# Changing a minibinder against a DUF4349 protein, a few residues at a time

The target was a DUF4349 domain-containing protein from Actinomycetes, and the sequence used may represent just one domain of it. The binder was a 92-residue minibinder.

Target sequence: MATLTACGGGSTTSGSTGGTAATAKTADQVTADITAKIPSAKLFKSYTAADDPNHQLGRPNGYTSKTAFSDSRVPADQAEFAEPDVVERGGSVEVFADEAGAKTRMNYIQEIVKKLPAATEYDYLNGPVLVRVSKLLTPDQAKEYDAALR

Starting binder sequence: RFRFRHRLGLSDERYEELITLLAGRVDEQQFARTMRSFRSELSPEALRRFLELRREFRREFGGDRFYFRPDVSDEPLEAAAERVEELAEEFA

Predicted starting complex, target first:
């Protein structure tokens, strides 16, 4: 029996399909999925290693892709002086090589938030994907991003 | 001789507030309120130059957030004081 044959013949029915979702999404693809589901969200920027403000793109244990997005529901007066690519304008998608990387990044951010509440944000994980969302959105608005990741 | 004491025409208290704004020691809501109040106290050019200075400061200390991380050291506050003084000298 060839390993490429997905026909279940044994007592263990571990089927694999030709369309296995083993393909990891990039931050651009995740952001496109988000903007399709959340009309107020709009892609602002896809980073390269050269212009990543965190200097993590492409480093060991860093994210492998990153975007910034805006959310038009962020109150304009509260973000009046914010540059368009900061998290407060809406958020950011960071995609890692694996789930452990995403979890480590989120834990790091949340430890900072515990020590510095003004730096708070909403963080949502799905596997290797971290979506960071502006504190200037309400909890209900931010939860839409968690739902959109699913 | 008032060049170093010009302080952009601000009182000592307002000058220190400007340093605090640059050092990232206030949240974005307080920043916006305070900057709006400075529109009547600073020339449009001084305000524009300050906002340019803040963008440079964010690149050095802030990364992808509006709010800076003030937990590392007093370095951002000391650097902010120096840069606001340089800005004030431009307008002396």
């Amino acid at each position: 029996m060839a390993t490429l044959t997905a026909c279940g013949g044994g007592s263990t029915t571990s089927g694999s399909t030709g369309g296995t979702a083993a393909t990891a999404k990039t931050a651009d693809q995740v952001t496109a999925d988000i903007t399709a589901k959340i009309p107020s969200a709009k892609l602002f920027k896809s980073y390269t290693a050269a212009d990543d403000p965190n200097h993590q793109l492409g480093r060991p244990n860093g994210y492998t892709s990153k975007t910034a997005f805006s959310d038009s529901r962020v109150p304009a007066d509260q973000a009046e002086f914010a540059e368009p690519d900061v998290v407060e304008r809406g958020g950011s998608v960071e995609v890692f090589a694996d789930e452990a990387g995403a979890k480590t990044r989120m834990n790091y951010i949340q430890e900072i938030v515990k020590k510095l509440p003004a730096a708070t944000e909403y963080d949502y994980l799905n596997g290797p994907v971290l979506v960071r969302v502006s504190k200037l959105l309400t909890p209900d608005q931010a939860k839409e991003y968690d739902a959109a990741l699913r | 001789r008032f060049r170093f004491r010009h302080r952009l025409g601000l009182s000592d208290e307002r000058y220190e507030e400007l340093i605090t704004l640059l050092a990232g020691r206030v949240d974005e809501q307080q920043f916006a309120r305070t900057m709006r109040s400075f529109r009547s106290e600073l020339s449009p050019e001084a305000l524009r130059r300050f906002l340019e200075l803040r963008r440079e400061f964010r690149r050095e200390f802030g990364g992808d957030r509006f709010y800076f991380r003030p937990d590392v050291s007093d370095e951002p506050l000391e650097a902010a004081a120096e840069r606001v003084e340089e800005l004030a000298e431009e307008f002396a």

The target's site centered on an acidic stretch from D77 to E88, which also held the nonpolar A79, F81, V86 and V87. Nearby lay a loop bearing P53, N54 and H55, the strand residues K66 and R132, a nonpolar patch of I112, L116, A118 and A119, and a loop bearing K135 and L136.

All structures and outcomes here were computed, and none was tested by experiment. A script chose the changes, making each mutant from the current lead, the best design up to that point, and each was compared with that lead. Changes always refer to the binder.

## 1. E28K/M35F/R36Y

E28K/M35F/R36Y was predicted to weaken binding greatly. In the starting binder, E28 formed a salt bridge with target K135, M35 lay against target F81, and R36 paired with target E80 while hydrogen bonding to the backbone of D77. The mutant could not be placed reliably on the target, so its contacts were unknown. Giving up charge pairs while adding aromatic bulk may have been responsible.

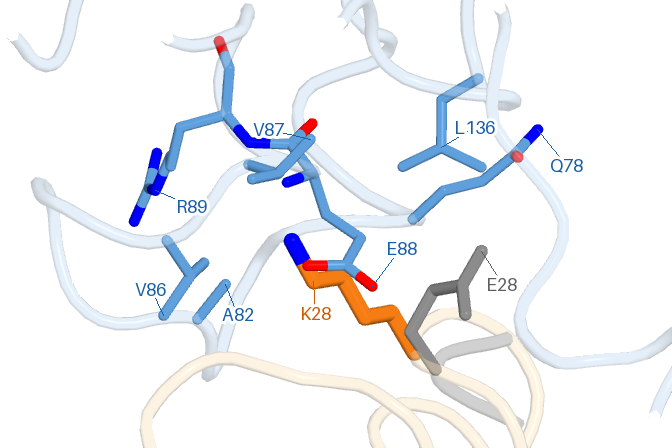
E28K overlaid on the earlier pose near target E88 and L136, with the old side chain gray, the new one orange and target residues blue. The close-ups each come from a single predicted structure, whose polar contacts are dashed; the text follows the consensus of the predictions, so the two can differ.

## 2. E28V/M35L

With E28V/M35L, predicted affinity increased sharply. Binder E28, in helix 3, had paid for its salt bridge to target K135 by sitting close to the like charge of target E88. Valine instead made nonpolar contact with target A79 and E88. Binder L35 kept methionine's contact with target F81, and binder A32 now met target E80. Relief of charge repulsion was a plausible reason, although leucine may also have helped. This mutant became the current lead.

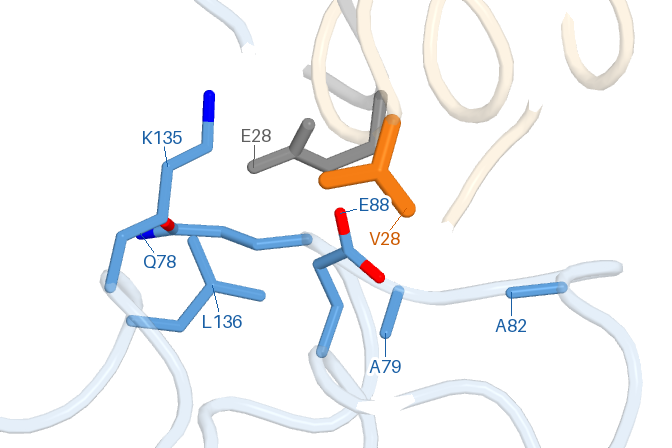
E28V among target A79, E88, K135 and L136.

## 3. R54W/R55Y

R54W/R55Y brought a large decrease in predicted affinity. Both arginines sat in binder helix 4, where R55 rested against target E83 and R54 grazed it. No dependable complex emerged for the mutant. Neutral aromatic rings probably suited this acidic surface less well than flexible, positive side chains.

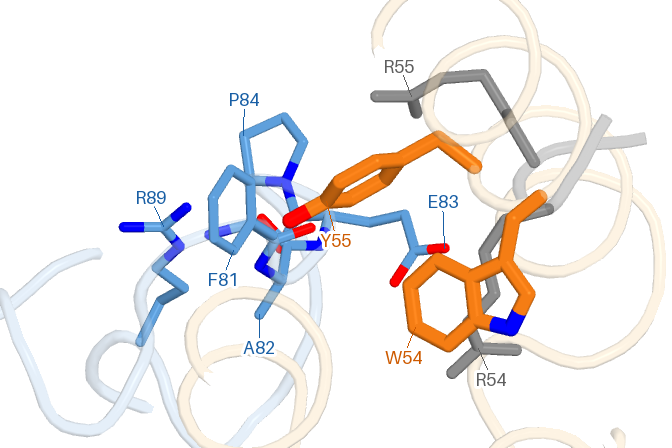
R54W and R55Y overlaid on the earlier pose beside target F81, E83 and P84.

## 4. L51F/R54L/R69M

Binding was predicted to be much weaker for L51F/R54L/R69M. Binder L51 had contacted target F81, whereas R54 and R69 only brushed target E83 and L116, respectively. The mutant's position was uncertain. Phenylalanine may have crowded target F81, but the loss of two positive charges facing a largely acidic site could also have mattered.

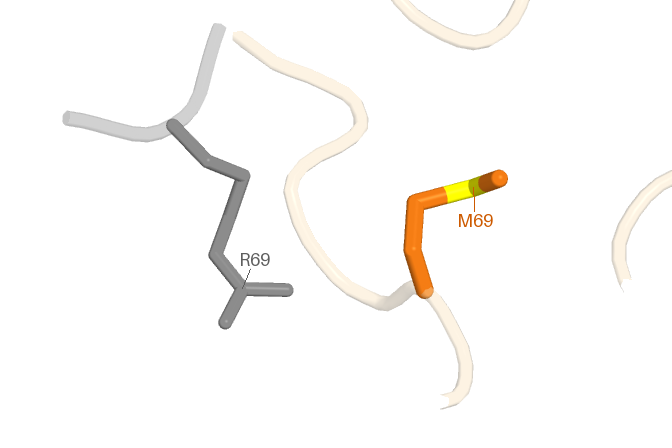
R69M overlaid on the earlier pose, with no target residue close enough to draw.

## 5. D27N/R54N/R69L

D27N/R54N/R69L was predicted to weaken binding. Binder L69 settled against target I112 and L116, a sensible match of nonpolar surfaces. However, N27 lacked aspartate's salt bridge to target K135, and N54 made no lasting contact. Binder R58 and R65 also lost their bridges to target D85 and E121. The new nonpolar contact apparently did not repay the lost charge pairs.

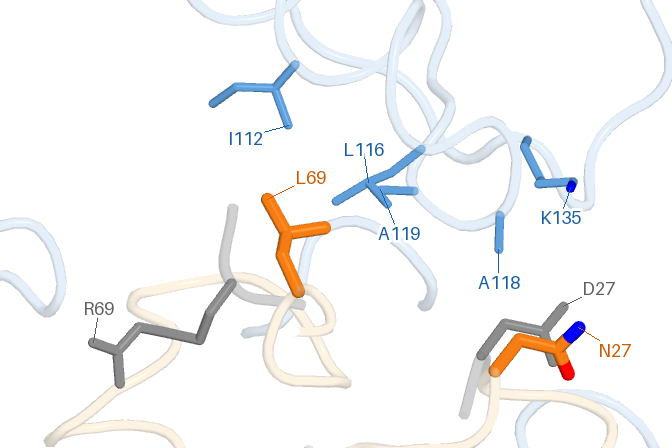
R69L and D27N with target I112, L116, A118 and K135.

## 6. R55Y/D64H

Predicted affinity fell steeply with R55Y/D64H. Binder D64, in a loop, had formed salt bridges with target K66 and R132, a hydrogen bond with N54 and a backbone hydrogen bond with V87. Histidine is larger and lacks the negative charge for such bridges. The mutant had no trustworthy placement, and because R55Y had also appeared in mutant 3, D64H could not be blamed alone.

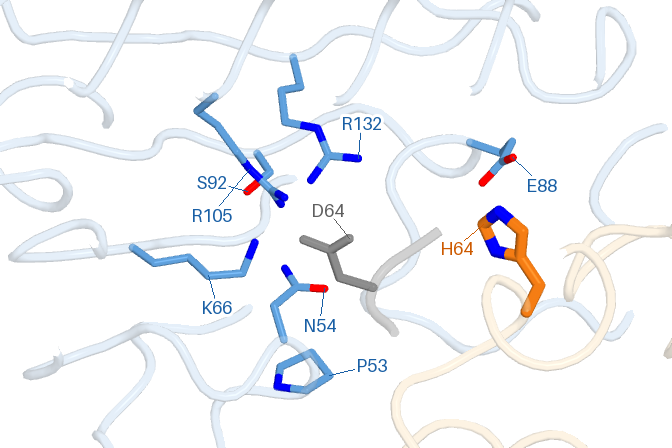
D64H overlaid on the earlier pose near target N54, K66 and R132.

## 7. V28E/L87F

For V28E/L87F, predicted affinity decreased. The restored binder glutamate contacted target A82 and E88, but lost valine's contact with A79 and again put two negative charges close together. Binder position 87, in helix 5, stayed clear of the target with either side chain. This supported the inference that valine had helped in mutant 2, though an indirect effect of L87F remained possible.

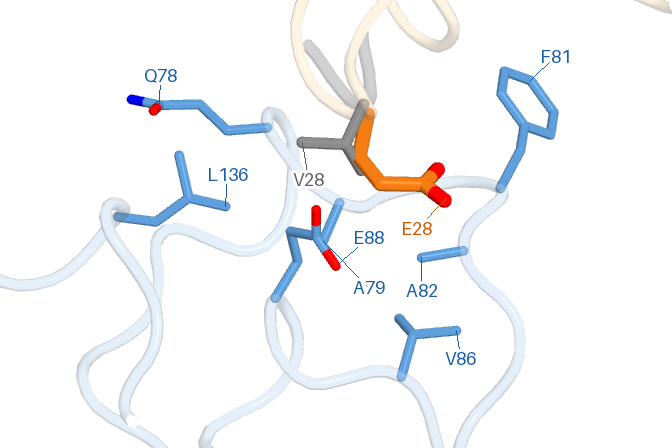
V28E beside target A79, A82 and E88.

## 8. D64L/P70Q

D64L/P70Q was predicted to weaken binding severely. The binder shifted, and L64 kept none of aspartate's bonds to the target. Binder Q70 reached target Y108, where proline had only skimmed L116, while binder R65 lost its bridge to target E121. An uncharged hydrocarbon at position 64 seemed a poor partner for the target's basic K66 and R132.

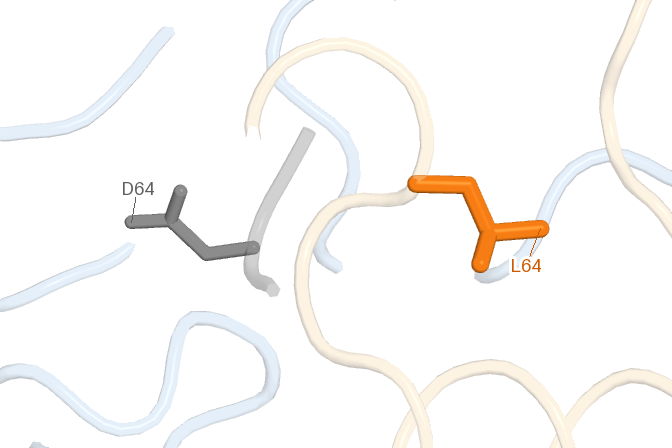
D64L with the old binder overlaid on the new pose, where no target residue is close enough to draw.

## 9. R39G/R59Q

A large drop in predicted affinity followed R39G/R59Q. Binder R39 had done two jobs, pairing with target E80 and lying against F81, while binder R59 had hardly reached target H55. The mutant could not be positioned with confidence. Glycine was the likelier cause, since it removes the entire side chain and tends to destabilize a helix.

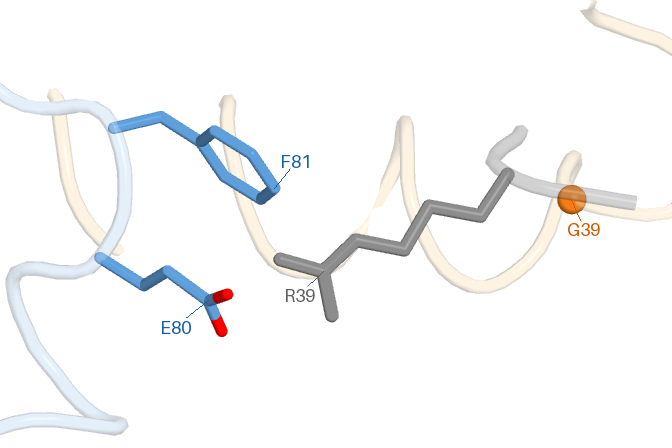
R39G overlaid on the earlier pose next to target E80 and F81.

## 10. A32S/L51T/R58K

A32S/L51T/R58K lowered predicted affinity substantially. In the current lead, A32 touched target E80, L51 touched target F81, and R58 bridged to target D85. No reliable complex was obtained. Serine and threonine brought hydroxyl groups to nonpolar contacts, and lysine kept arginine's charge without its reach, so several modest mismatches may have added up.

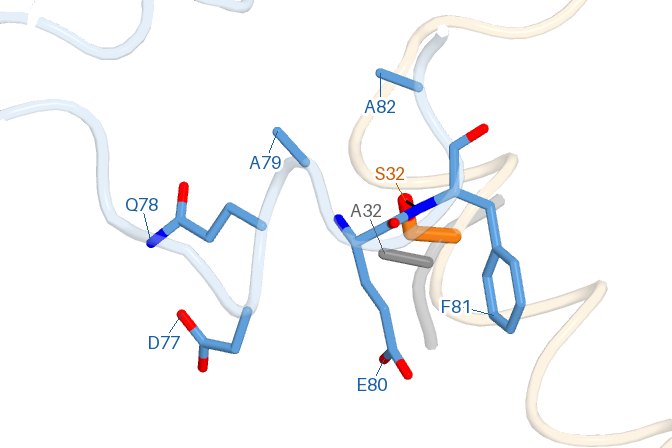
A32S near target A79, E80 and F81.

## 11. R36A/R39Y/R65Q

R36A/R39Y/R65Q was predicted to bind far more weakly. Binder R36 and R39 had both paired with target E80, and binder R65 with target E121. None of the replacements carried a charge, and the mutant's placement was unresolved. Together with mutants 1 and 9, this suggested that target E80 needed its positive partners.

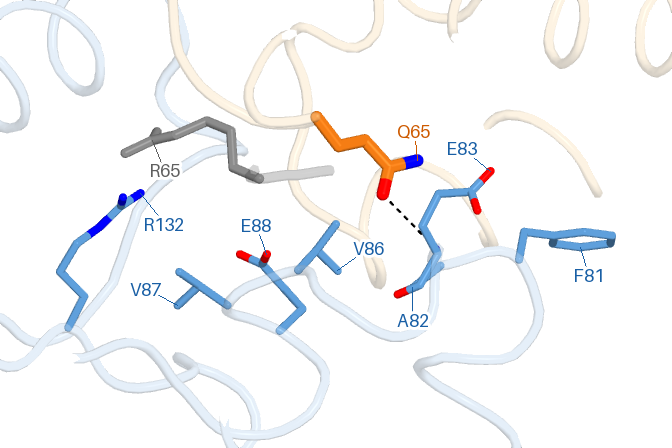
R65Q near target V86, E88 and R132.

## 12. R65G/F66V/Y67L

R65G/F66V/Y67L was predicted to strengthen binding. In this binder loop, glycine gave up R65's bridge to target E121 and hydrogen bond to the A119 backbone, but also removed a positive charge near target R132. Where F66 had made only glancing contacts, V66 fitted against target V86 and E88, with a backbone hydrogen bond to E88. Binder L67 met target L116, A118 and A119, whereas tyrosine had held no consistent contact.

Binder D64 also gained a salt bridge with target R105, and binder P70 reached target I112. Smaller side chains may have let the loop sit closer, although no change could be credited separately. All three were carried forward in the current lead.

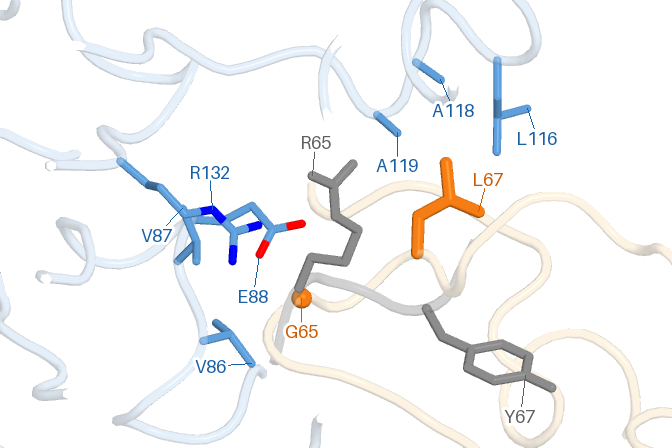
R65G and Y67L with target V86, E88, L116, A118 and A119.

## 13. L35I/G65M/P70E

With L35I/G65M/P70E, predicted affinity decreased greatly. Binder I35 still contacted target F81. Binder M65 reached target I112, whereas glycine had lain lightly by V86 and E88, and binder E70 lost proline's contacts with target I112 and L116. The backbone hydrogen bond between binder D64 and target V87 also disappeared. The loop had probably been pulled out of its close fit.

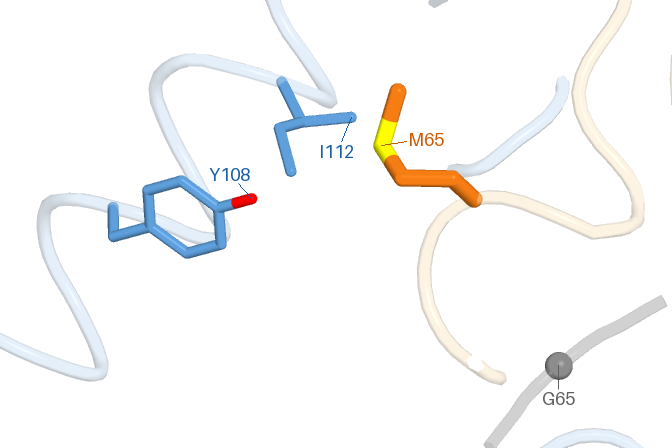
G65M with the old binder overlaid on the new pose, near target Y108 and I112.

## 14. L53V/G63N

Predicted affinity increased with L53V/G63N. Binder position 53 had no persistent target contact before or after, and N63, like glycine, only brushed target P53 and N54. Elsewhere, binder R54 replaced R58 as the salt-bridge partner of target E83, and binder R59 gained a backbone hydrogen bond to target H55. Binder D64 gained contact with target P53 but lost its bridge to R105. These exchanges did not clearly explain the gain. The mutant became the current lead.

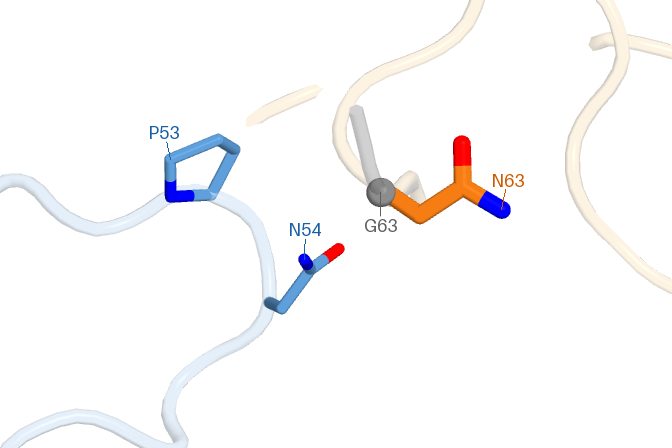
G63N beside target P53 and N54.

## 15. L47Y/D64E

L47Y/D64E was predicted to weaken binding considerably. Binder position 47 stayed at the fringe of target F81. Binder E64 retained the bridge to target R132 but lost aspartate's bonds to K66, N54 and V87. The binder shifted, gaining backbone hydrogen bonds to target A118 while binder D27 lost target K135 and V28 lost target A79 and E88. Charge alone seemed insufficient at position 64, as glutamate's extra methylene probably spoiled the geometry.

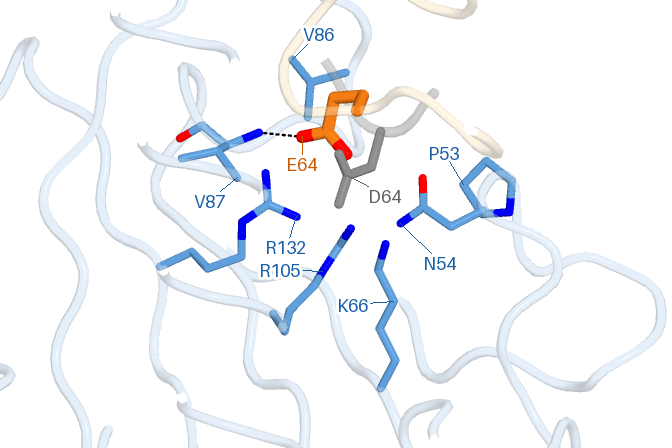
D64E among target N54, K66, V87 and R132.

## 16. V28S/Q29L/D64L

V28S/Q29L/D64L caused a steep decline in predicted affinity. Binder V28 had nestled against target A79, E88 and L136, and binder Q29 had hydrogen bonded to target Q78. The mutant gave no credible placement. Serine offered less nonpolar surface than valine, and leucine could reproduce neither Q29's side-chain hydrogen bonding nor D64's salt bridges, so each change may have contributed.

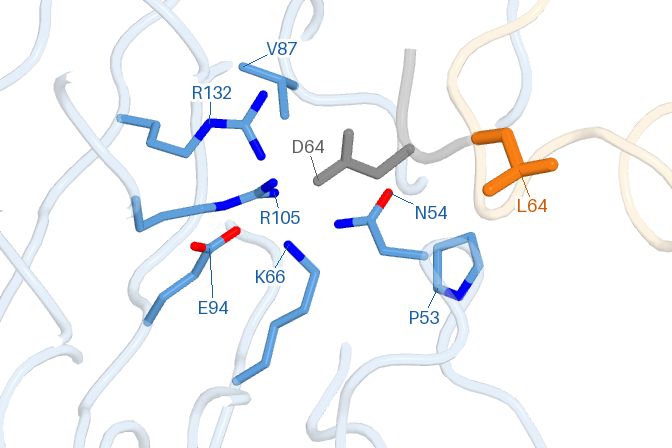
D64L overlaid on the earlier pose near target N54, K66 and R132.

## 17. V28D/N63F

Binding was predicted to be far weaker with V28D/N63F. Aspartate replaced a nonpolar contact beside target E88, and phenylalanine added bulk where binder N63 had just skirted target P53 and N54. The mutant's contacts could not be established. Repulsion from target E88 would agree with mutant 7, though the ring at position 63 might also have interfered.

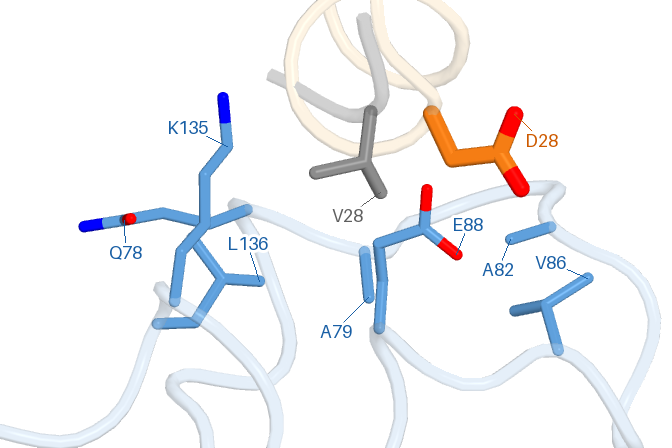
V28D overlaid on the earlier pose among target A79, E88 and L136.

## The resulting design

Mutant 14 was the best design overall. It carried E28V/M35L/L53V/G63N/R65G/F66V/Y67L, and its predicted affinity was far higher than that of the starting binder, with a confidently modelled interface.

Final binder sequence: RFRFRHRLGLSDERYEELITLLAGRVDVQQFARTLRSFRSELSPEALRRFLEVRREFRREFGNDGVLFRPDVSDEPLEAAAERVEELAEEFA

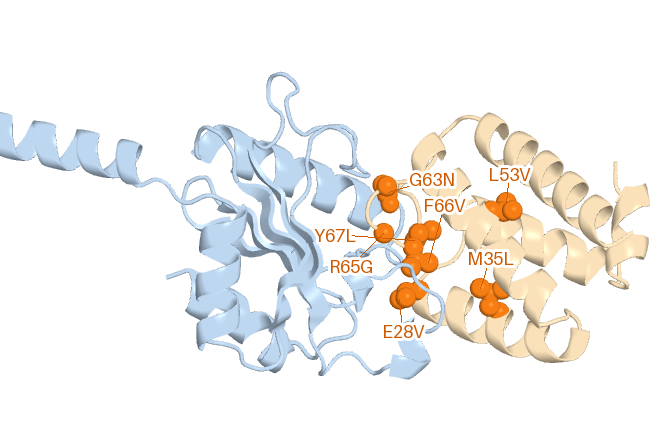
The whole final complex, with the target pale blue, the binder pale orange and side chains that differ from the start shown as orange spheres.

## What this target wants from a binder

Because changes always came in groups, these preferences were inferences. The predictions favored aspartate at binder position 64, short and negative enough to bridge target K66 and R132 while hydrogen bonding to N54 and V87. Every mutant with histidine, leucine or glutamate there fared far worse. Next to it, they favored glycine at 65 and aliphatic residues at 66 and 67, against target V86 and the L116, A118 and A119 patch.

Along the acidic stretch, the predictions favored binder arginines at 36 and 39 for target E80, and at 54, 55 and 58 for target E83 and D85. Binder F31, L35 and L51 provided a nonpolar surround for target F81. Position 28 did best with a small nonpolar side chain, valine, flanked by binder D27 pairing with target K135 and binder Q29 bonding to target Q78.

The predictions argued against charged or polar residues at binder position 28, aromatic rings in place of the interface arginines, and larger rings at positions 35 and 51 beside target F81.